# Designing a minibinder against a Mycolicibacter Mce protein

Mce target sequence: MLLLLAAGLVAAGFVGLRDHVASQALARDNAEAIAAAKECVVATQAPDGRDIALAQQKILNCTTGEFRTQVALYAEMFVHAYQAAKVHAELTEMGAAVERNNPDGSVDALVAFRVKIDNIETQGKEVGYRLRARMVREDGQYRIAKLDQVAR

Starting binder sequence: NRRRRILRRLRRLRREFRRAMRRAIARVRRARRRRRRRGDDDELADALVEVVEIAMDYFFKFNELYDQL

Computed backbone of the complex, before any changes:
Amino acid sequence: MLLLLAAGLVAAGFVGLRDHVASQALARDNAEAIAAAKECVVATQAPDGRDIALAQQKILNCTTGEFRTQVALYAEMFVHAYQAAKVHAELTEMGAAVERNNPDGSVDALVAFRVKIDNIETQGKEVGYRLRARMVREDGQYRIAKLDQVAR
Amino acid sequence: NRRRRILRRLRRLRREFRRAMRRAIARVRRARRRRRRRGDDDELADALVEVVEIAMDYFFKFNELYDQL
């Protein structure tokens, strides 16, 4: 009787410790994925006209797979349009949360942000966007493998 | 075949984007001139937002179509 009760307590304690360690690792990975998603979204959505080469390098370094190929094909066209219109976009607010941890180890993150769109002398208008990013871990880093716009 | 059809649609989408964006940029430039004359900010702000909205709309349209390849 006592030995069975003692074994049960030790087993429950071991399971509890294992779950705690796994939960800490998941939270750390999720925080890394969120940070990577936020940094990459800023680079893809609000390119800096003064440092186009640096912006392109940041975007390529934070993306992967077919999405990286798509970004490389189209990024210059969007930057050119922003420069020609003299768009100034300033991030005013951003939040991100994990939507789902996928079985393959990837993380679906929701990123919500607001940008103030103006030129030098206007008050501008704030616009909000909501994106879903599939984060895939490569070489110890999370990178965006897919990006979708979430309905308003 | 399917791949060739999707590539034709991508080329058409790129042309549509360029036309829409050219019109939006022209609207921005007109609004800036009017703002200098009359001090009205509303049209310029709307035109700048339109440029960004076109860019966002077409970026995701390109991604969606490209994923079908």
């Amino acid at each position: 009787m006592l030995l069975l009760l003692a074994a049960g307590l030790v087993a429950a304690g071991f399971v509890g410790l294992r779950d705690h360690v796994a939960s800490q690792a998941l939270a750390r990975d999720n925080a890394e994925a969120i940070a990577a998603a936020k940094e990459c979204v800023v680079a893809t959505q609000a390119p800096d006209g003064r440092d186009i080469a640096l912006a392109q390098q940041k975007i390529l370094n934070c993306t992967t797979g077919e999405f990286r190929t798509q970004v490389a094909l189209y990024a210059e066209m969007f930057v050119h349009a922003y420069q020609a219109a003299k768009v100034h976009a300033e991030l005013t607010e951003m939040g991100a949360a994990v939507e789902r941890n996928n079985p393959d180890g990837s993380v679906d993150a929701l990123v919500a942000f607001r940008v103030k769109i103006d030129n030098i002398e206007t008050q501008g208008k704030e616009v909000g966007y909501r994106l879903r990013a599939r984060m895939v871990r490569e070489d110890g880093q999370y990178r965006i493998a897919k990006l979708d716009q979430v309905a308003r | 075949n399917r791949r060739r059809r999707i590539l034709r649609r991508l080329r058409r989408l790129r042309r549509e984007f360029r036309r829409a964006m050219r019109r939006a940029i022209a609207r921005v430039r007109r609004a800036r001139r009017r703002r200098r004359r009359r001090g009205d900010d509303d049209e310029l702000a709307d035109a700048l937002v339109e440029v960004v909205e076109i860019a966002m709309d077409y970026f995701f349209k390109f991604n969606e179509l490209y994923d079908q390849l």

All structures and outcomes here come from a structure prediction model, so real binding may differ.

## Helix 2 and its neighbors

What happens when the starting binder, our first baseline, takes the swaps I25L+F62Y+N63D?

Result: Predicted affinity falls sharply. The binder's F62 lies against the target's Y74, M77 and F78, whereas tyrosine finds no stable contact, perhaps because its hydroxyl suits this greasy patch poorly. D63 trades the target's Q70 for a salt bridge to K146, but sits near the like-charged D148. L25 shifts from target A84 to A85. No single swap can be blamed.

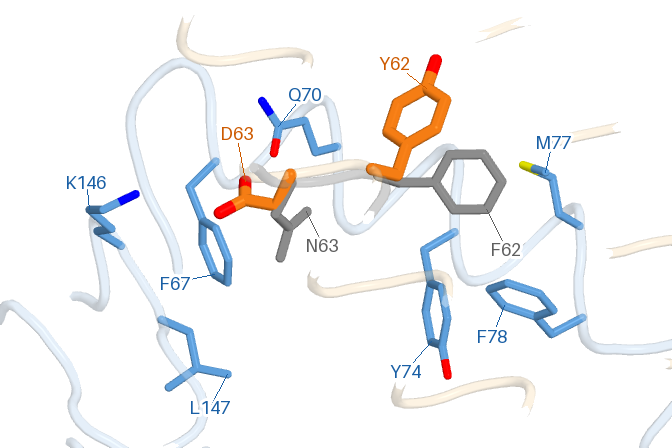
N63D and F62Y near target Y74, M77, F78 and K146, with old side chains gray, new ones orange and target residues blue. These views use one predicted model apiece and draw its polar contacts as dashes; the text goes by what most predictions agree on, which may be fewer bonds.

How does M56E, midway along helix 2, compare?

Result: Predicted affinity falls. Methionine rests on the target's Q45 and Y129, while glutamate keeps only Y129. Farther along, the binder's N63 and D67 let go of target Q70. A charge may be costly to shield from water here.

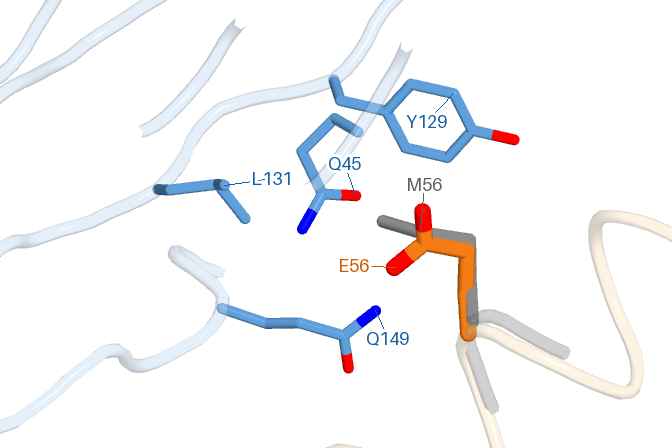
M56E with target Q45, Y129, L131 and Q149.

What about D67E, near the binder's C-terminus?

Result: Predicted affinity holds about level, and the baseline stays. Aspartate hydrogen-bonds to the target's Q70; the longer glutamate gives that up and just grazes K146. The bond seems dispensable, or is offset by new contacts elsewhere, such as binder R14 against target M77.

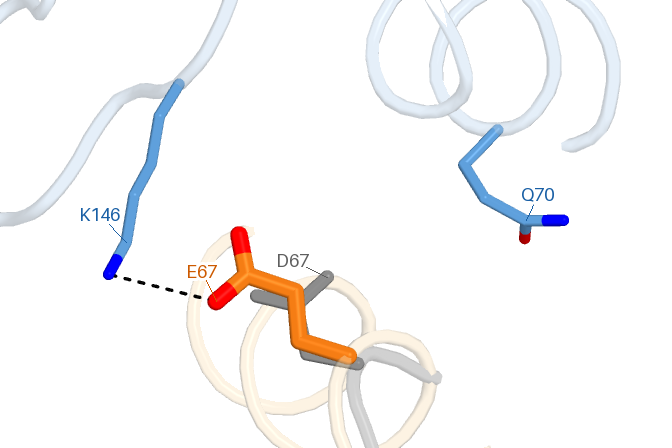
D67E with target Q70 and K146.

## Around the target's 119–123 loop

What does R35N+L48F+E53L do?

Result: This candidate's predicted affinity drops. On helix 1, N35 keeps arginine's hydrogen bond to the backbone of target E121 but loses the salt bridge and packing. On helix 2, F48 retains target V87 and N119 while exchanging D118 for T122. Binder position 53 only skims target V127 and Y129 either way. The swaps' effects cannot be separated.

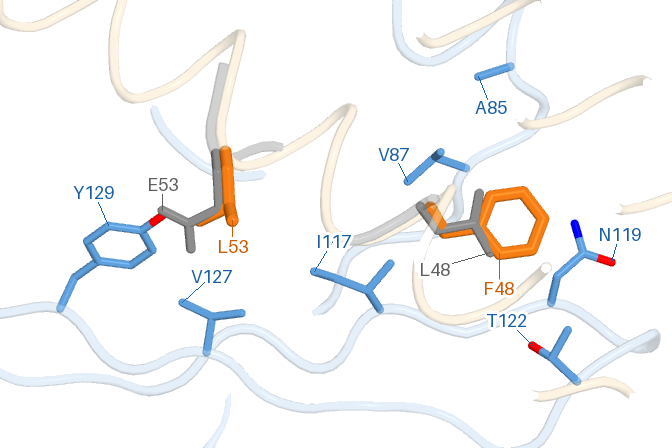
L48F and E53L with target V87, N119, T122, V127 and Y129.

And R35K+L44W+F62L?

Result: Predicted affinity falls. K35 holds only the backbone bond to target E121, while W44 extends leucine's contact with target T122 to N119 and E121. L62, like tyrosine earlier, loses steady hold of the target's Y74, M77 and F78. That patch may need phenylalanine's flat, nonpolar ring, though neither replacement is tested alone.

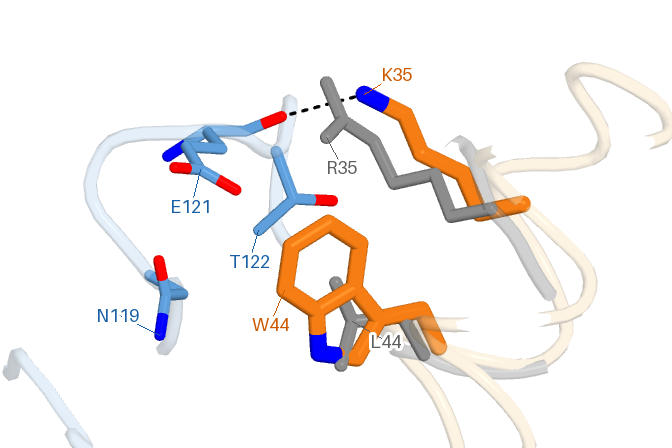
L44W and R35K with target N119, E121 and T122.

What follows from D46Y, early in helix 2?

Result: Predicted affinity rises, and this candidate becomes the baseline. Aspartate's salt bridge to the target's K125 gives way to tyrosine packing against the same residue. Lysine has a long hydrocarbon stem, and covering it with a ring may be worth more than an ion pair competing with water.

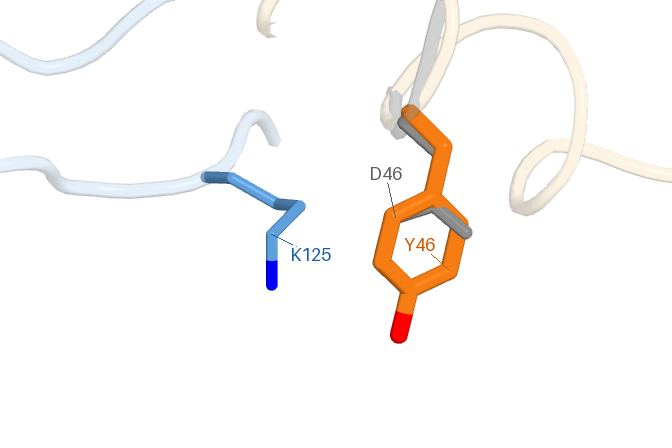
D46Y with target K125.

## The middle of the interface

With Y46 in place, how does L10I+R32K+V51I fare?

Result: Predicted affinity declines. On helix 1, I10 loses leucine's faint contact with target Y74. R32 hydrogen-bonds to the backbone of target A85 and leans on K86, both of which K32 merely brushes. On helix 2, I51 adds target Y82 to valine's A85 and V87. Losing arginine's hold is one possible cause.

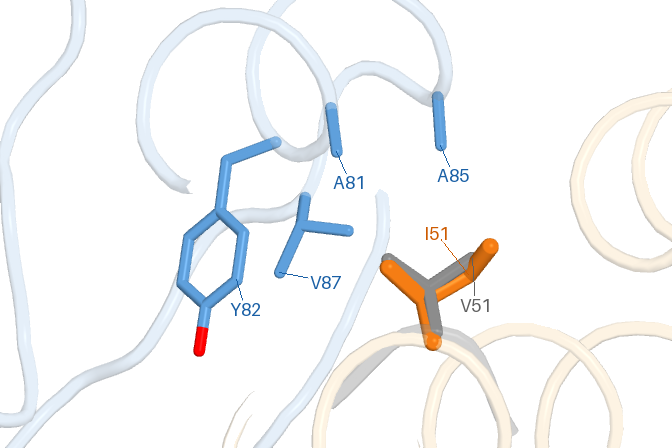
V51I with target A81, Y82, A85 and V87.

What is the effect of V52F, on helix 2?

Result: Predicted affinity plunges. Valine sits on the target's I117, and phenylalanine also reaches Y82, V115, V127 and Y129. The added contacts do not explain the fall, though the ring may crowd a space suited to a small side chain.

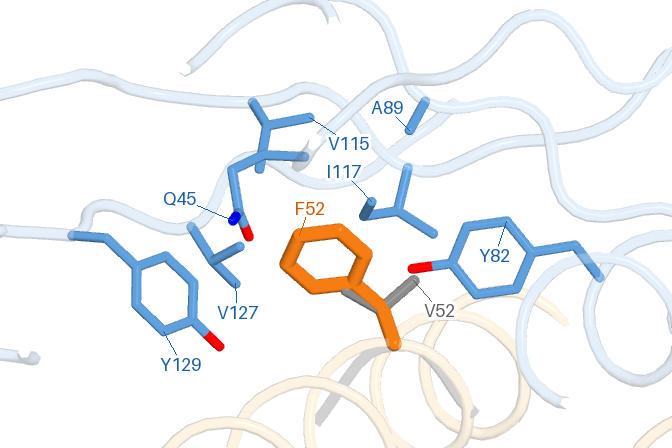
V52F with target Y82, V115, I117, V127 and Y129.

How about M56H?

Result: Up goes predicted affinity, and H56 joins the baseline. Histidine preserves methionine's packing on target Y129 and forms hydrogen bonds with Q45 and Q149. Unlike glutamate, it can be neutral and both donate and accept hydrogen bonds, which probably suits these glutamines.

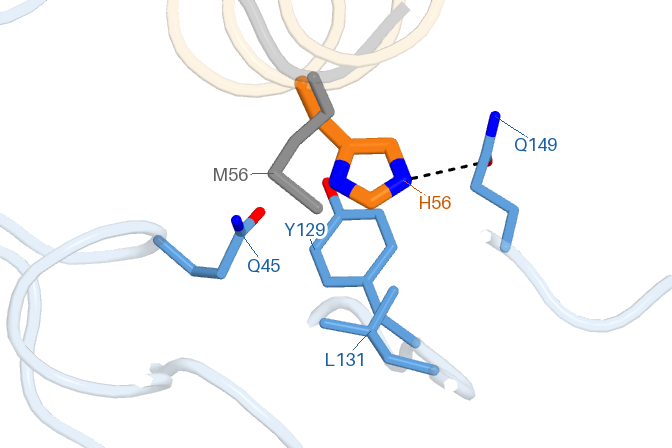
M56H with target Q45, Y129, L131 and Q149.

What happens with V52F+H56M+N63R?

Result: Predicted affinity falls steeply. F52 again presses into the target's cluster around I117, and M56 gives up both glutamine hydrogen bonds. R63 exchanges a hydrogen bond to target Y74 for packing on F67, a bond to the L147 backbone and a salt bridge with D148. Single swaps already disfavor F52 and M56, so arginine's own effect stays unknown.

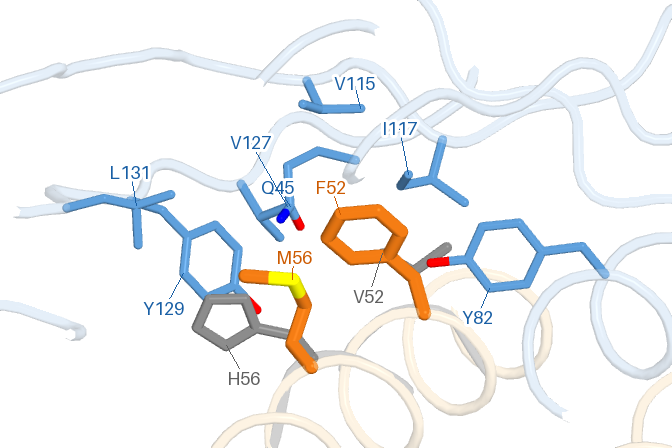
V52F and H56M with target Q45, Y82, I117 and Y129.

## The patch around target L131

Where does I25M+D42E+F60R take the baseline?

Result: Predicted affinity drops sharply, and the binder shifts position. F60, on helix 2, nestles among the target's Q45, L131, L147, D148 and Q149; arginine holds none of them steadily. M25 moves from target A84 to A81, and binder position 42 has no lasting contact either way. Replacing the ring with a charge is the likeliest cause, though it is not isolated.

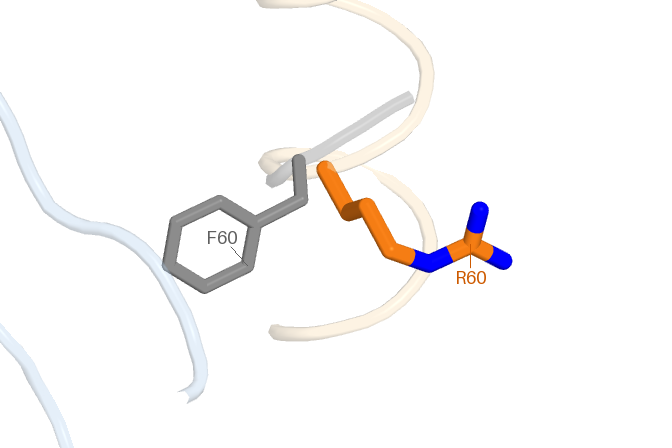
F60R with the previous binder overlaid on the new pose, where no target residue is near enough to draw.

What comes of A45M+E53L+F60V, all on helix 2?

Result: Predicted affinity falls a long way, and the binder cannot be placed reliably, so its new contacts are unknown. In the baseline, A45 lies against target K125 and E53 skims V127 and Y129. Valine may be too small to replace F60 on the target's L131 patch, but the bulkier M45 could also interfere.

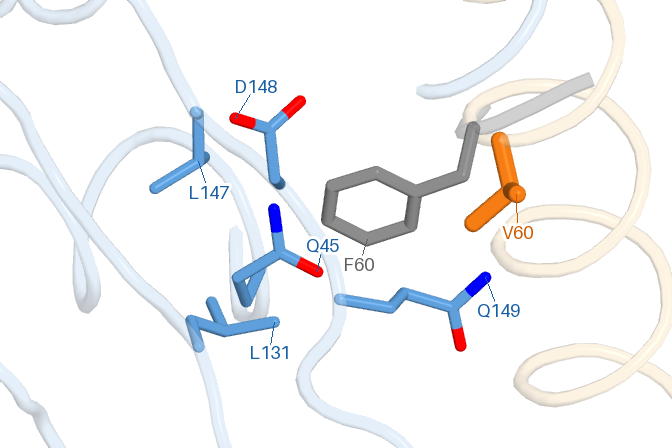
F60V with the candidate overlaid on the baseline's pose, beside target Q45, L131, L147, D148 and Q149.

## The interface's edges and helix 1

What does D41E do at the start of helix 2?

Result: Predicted affinity falls heavily. Aspartate lightly touches the target's E121, T122 and Q123, while glutamate has no steady partner. Elsewhere, binder H56 loses its bond to target Q149, and binder F17 and Y58 leave target F78. The small local change does little to explain so large a fall.

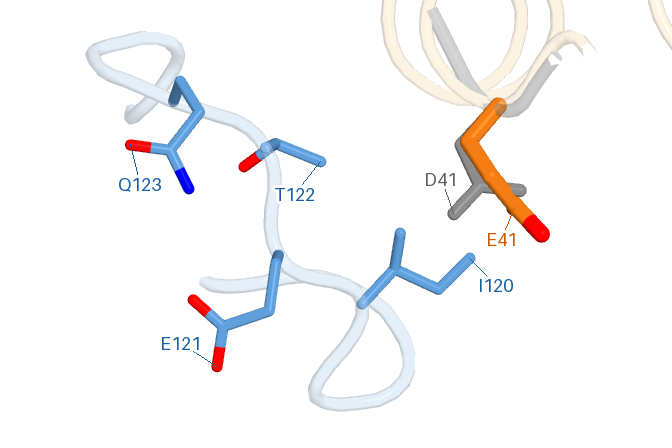
D41E with target I120, E121, T122 and Q123.

How does R35N behave alone?

Result: There is a large fall in predicted affinity. In this baseline arginine only grazes target E121, and asparagine gains a hydrogen bond to its backbone. However, the binder's F17, Y58 and F59 all lose target F78. That distant loss may matter more than the new bond.

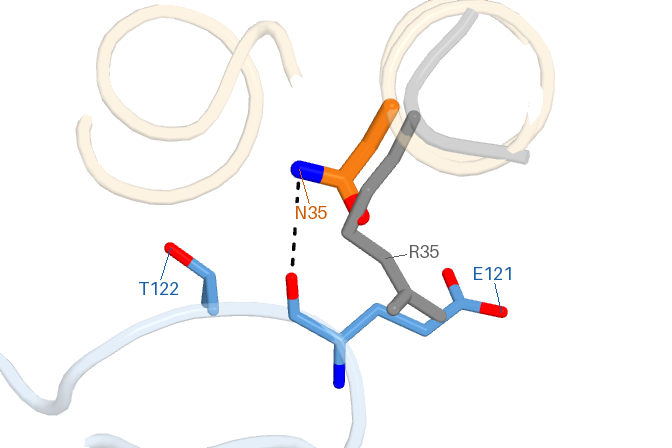
R35N with target E121 and T122.

What about Y66F, late in helix 2?

Result: Predicted affinity is essentially unchanged, so the baseline keeps Y66. Both rings lie against the target's Q70, L73 and Y74, suggesting that the hydroxyl contributes little.

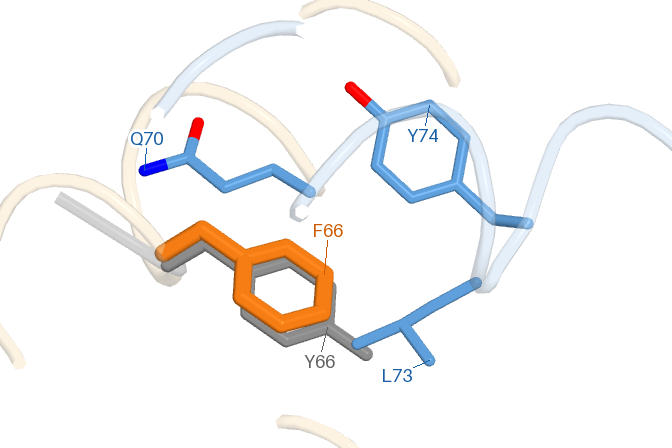
Y66F with target Q70, L73 and Y74.

How does F17Y+R18L+R35F, all on helix 1, compare?

Result: Predicted affinity rises, and all three swaps are kept. Y17 retains phenylalanine's packing on target M77 and F78 and adds a hydrogen bond to the M77 backbone. L18 loses arginine's slight touch on that residue. F35 packs against target E121, which R35 only grazed. The bond and the packing may both help, but neither is isolated.

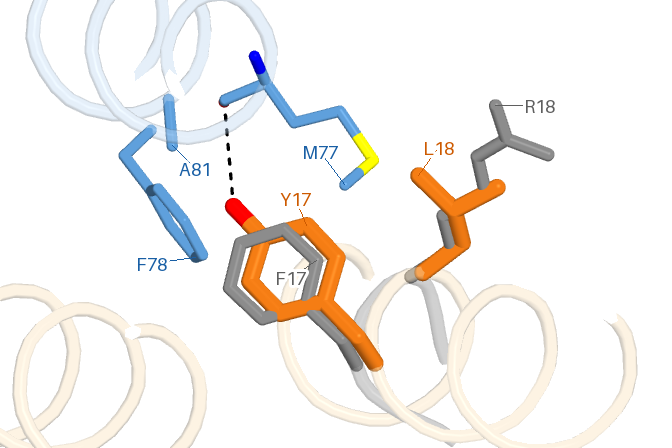
F17Y and R18L with target M77, F78 and A81.

## What this target wants

The best design carries F17Y+R18L+R35F+D46Y+M56H. Its interface is modelled with confidence, and its predicted affinity is far above the starting binder's.

Its sequence: NRRRRILRRLRRLRREYLRAMRRAIARVRRARRRFRRRGDDDELAYALVEVVEIAHDYFFKFNELYDQL

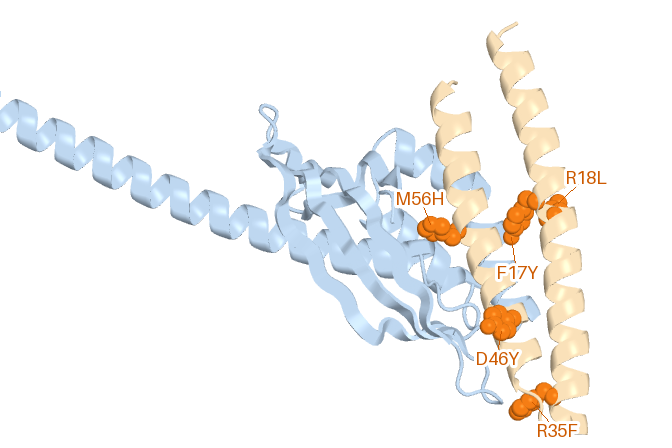
The whole final complex, with the target pale blue, the binder pale orange and side chains that differ from the start as orange spheres.

The predictions favor a largely nonpolar, aromatic face on helix 2. Binder F60 covers the target's L131 and L147, while F59 and F62 meet Y74 and F78, with Y17 joining them at F78 from helix 1. Binder L48, V49, V51 and V52 supply aliphatic packing around target V87 and I117.

Single swaps favor histidine at binder position 56, between target Q45 and Q149, and tyrosine at 46, against target K125. Y17 and F35 have support only in combination with L18. Binder position 66 accepts tyrosine or phenylalanine, and 67 accepts either acid.

The predictions argue against a bulky ring at binder position 52, glutamate at 41 or 56, and asparagine at 35. Replacing F60 or F62 also looks risky, though that evidence comes from combined swaps. An extra contact or hydrogen bond does not by itself raise predicted affinity; the fit of the whole interface appears to count for more.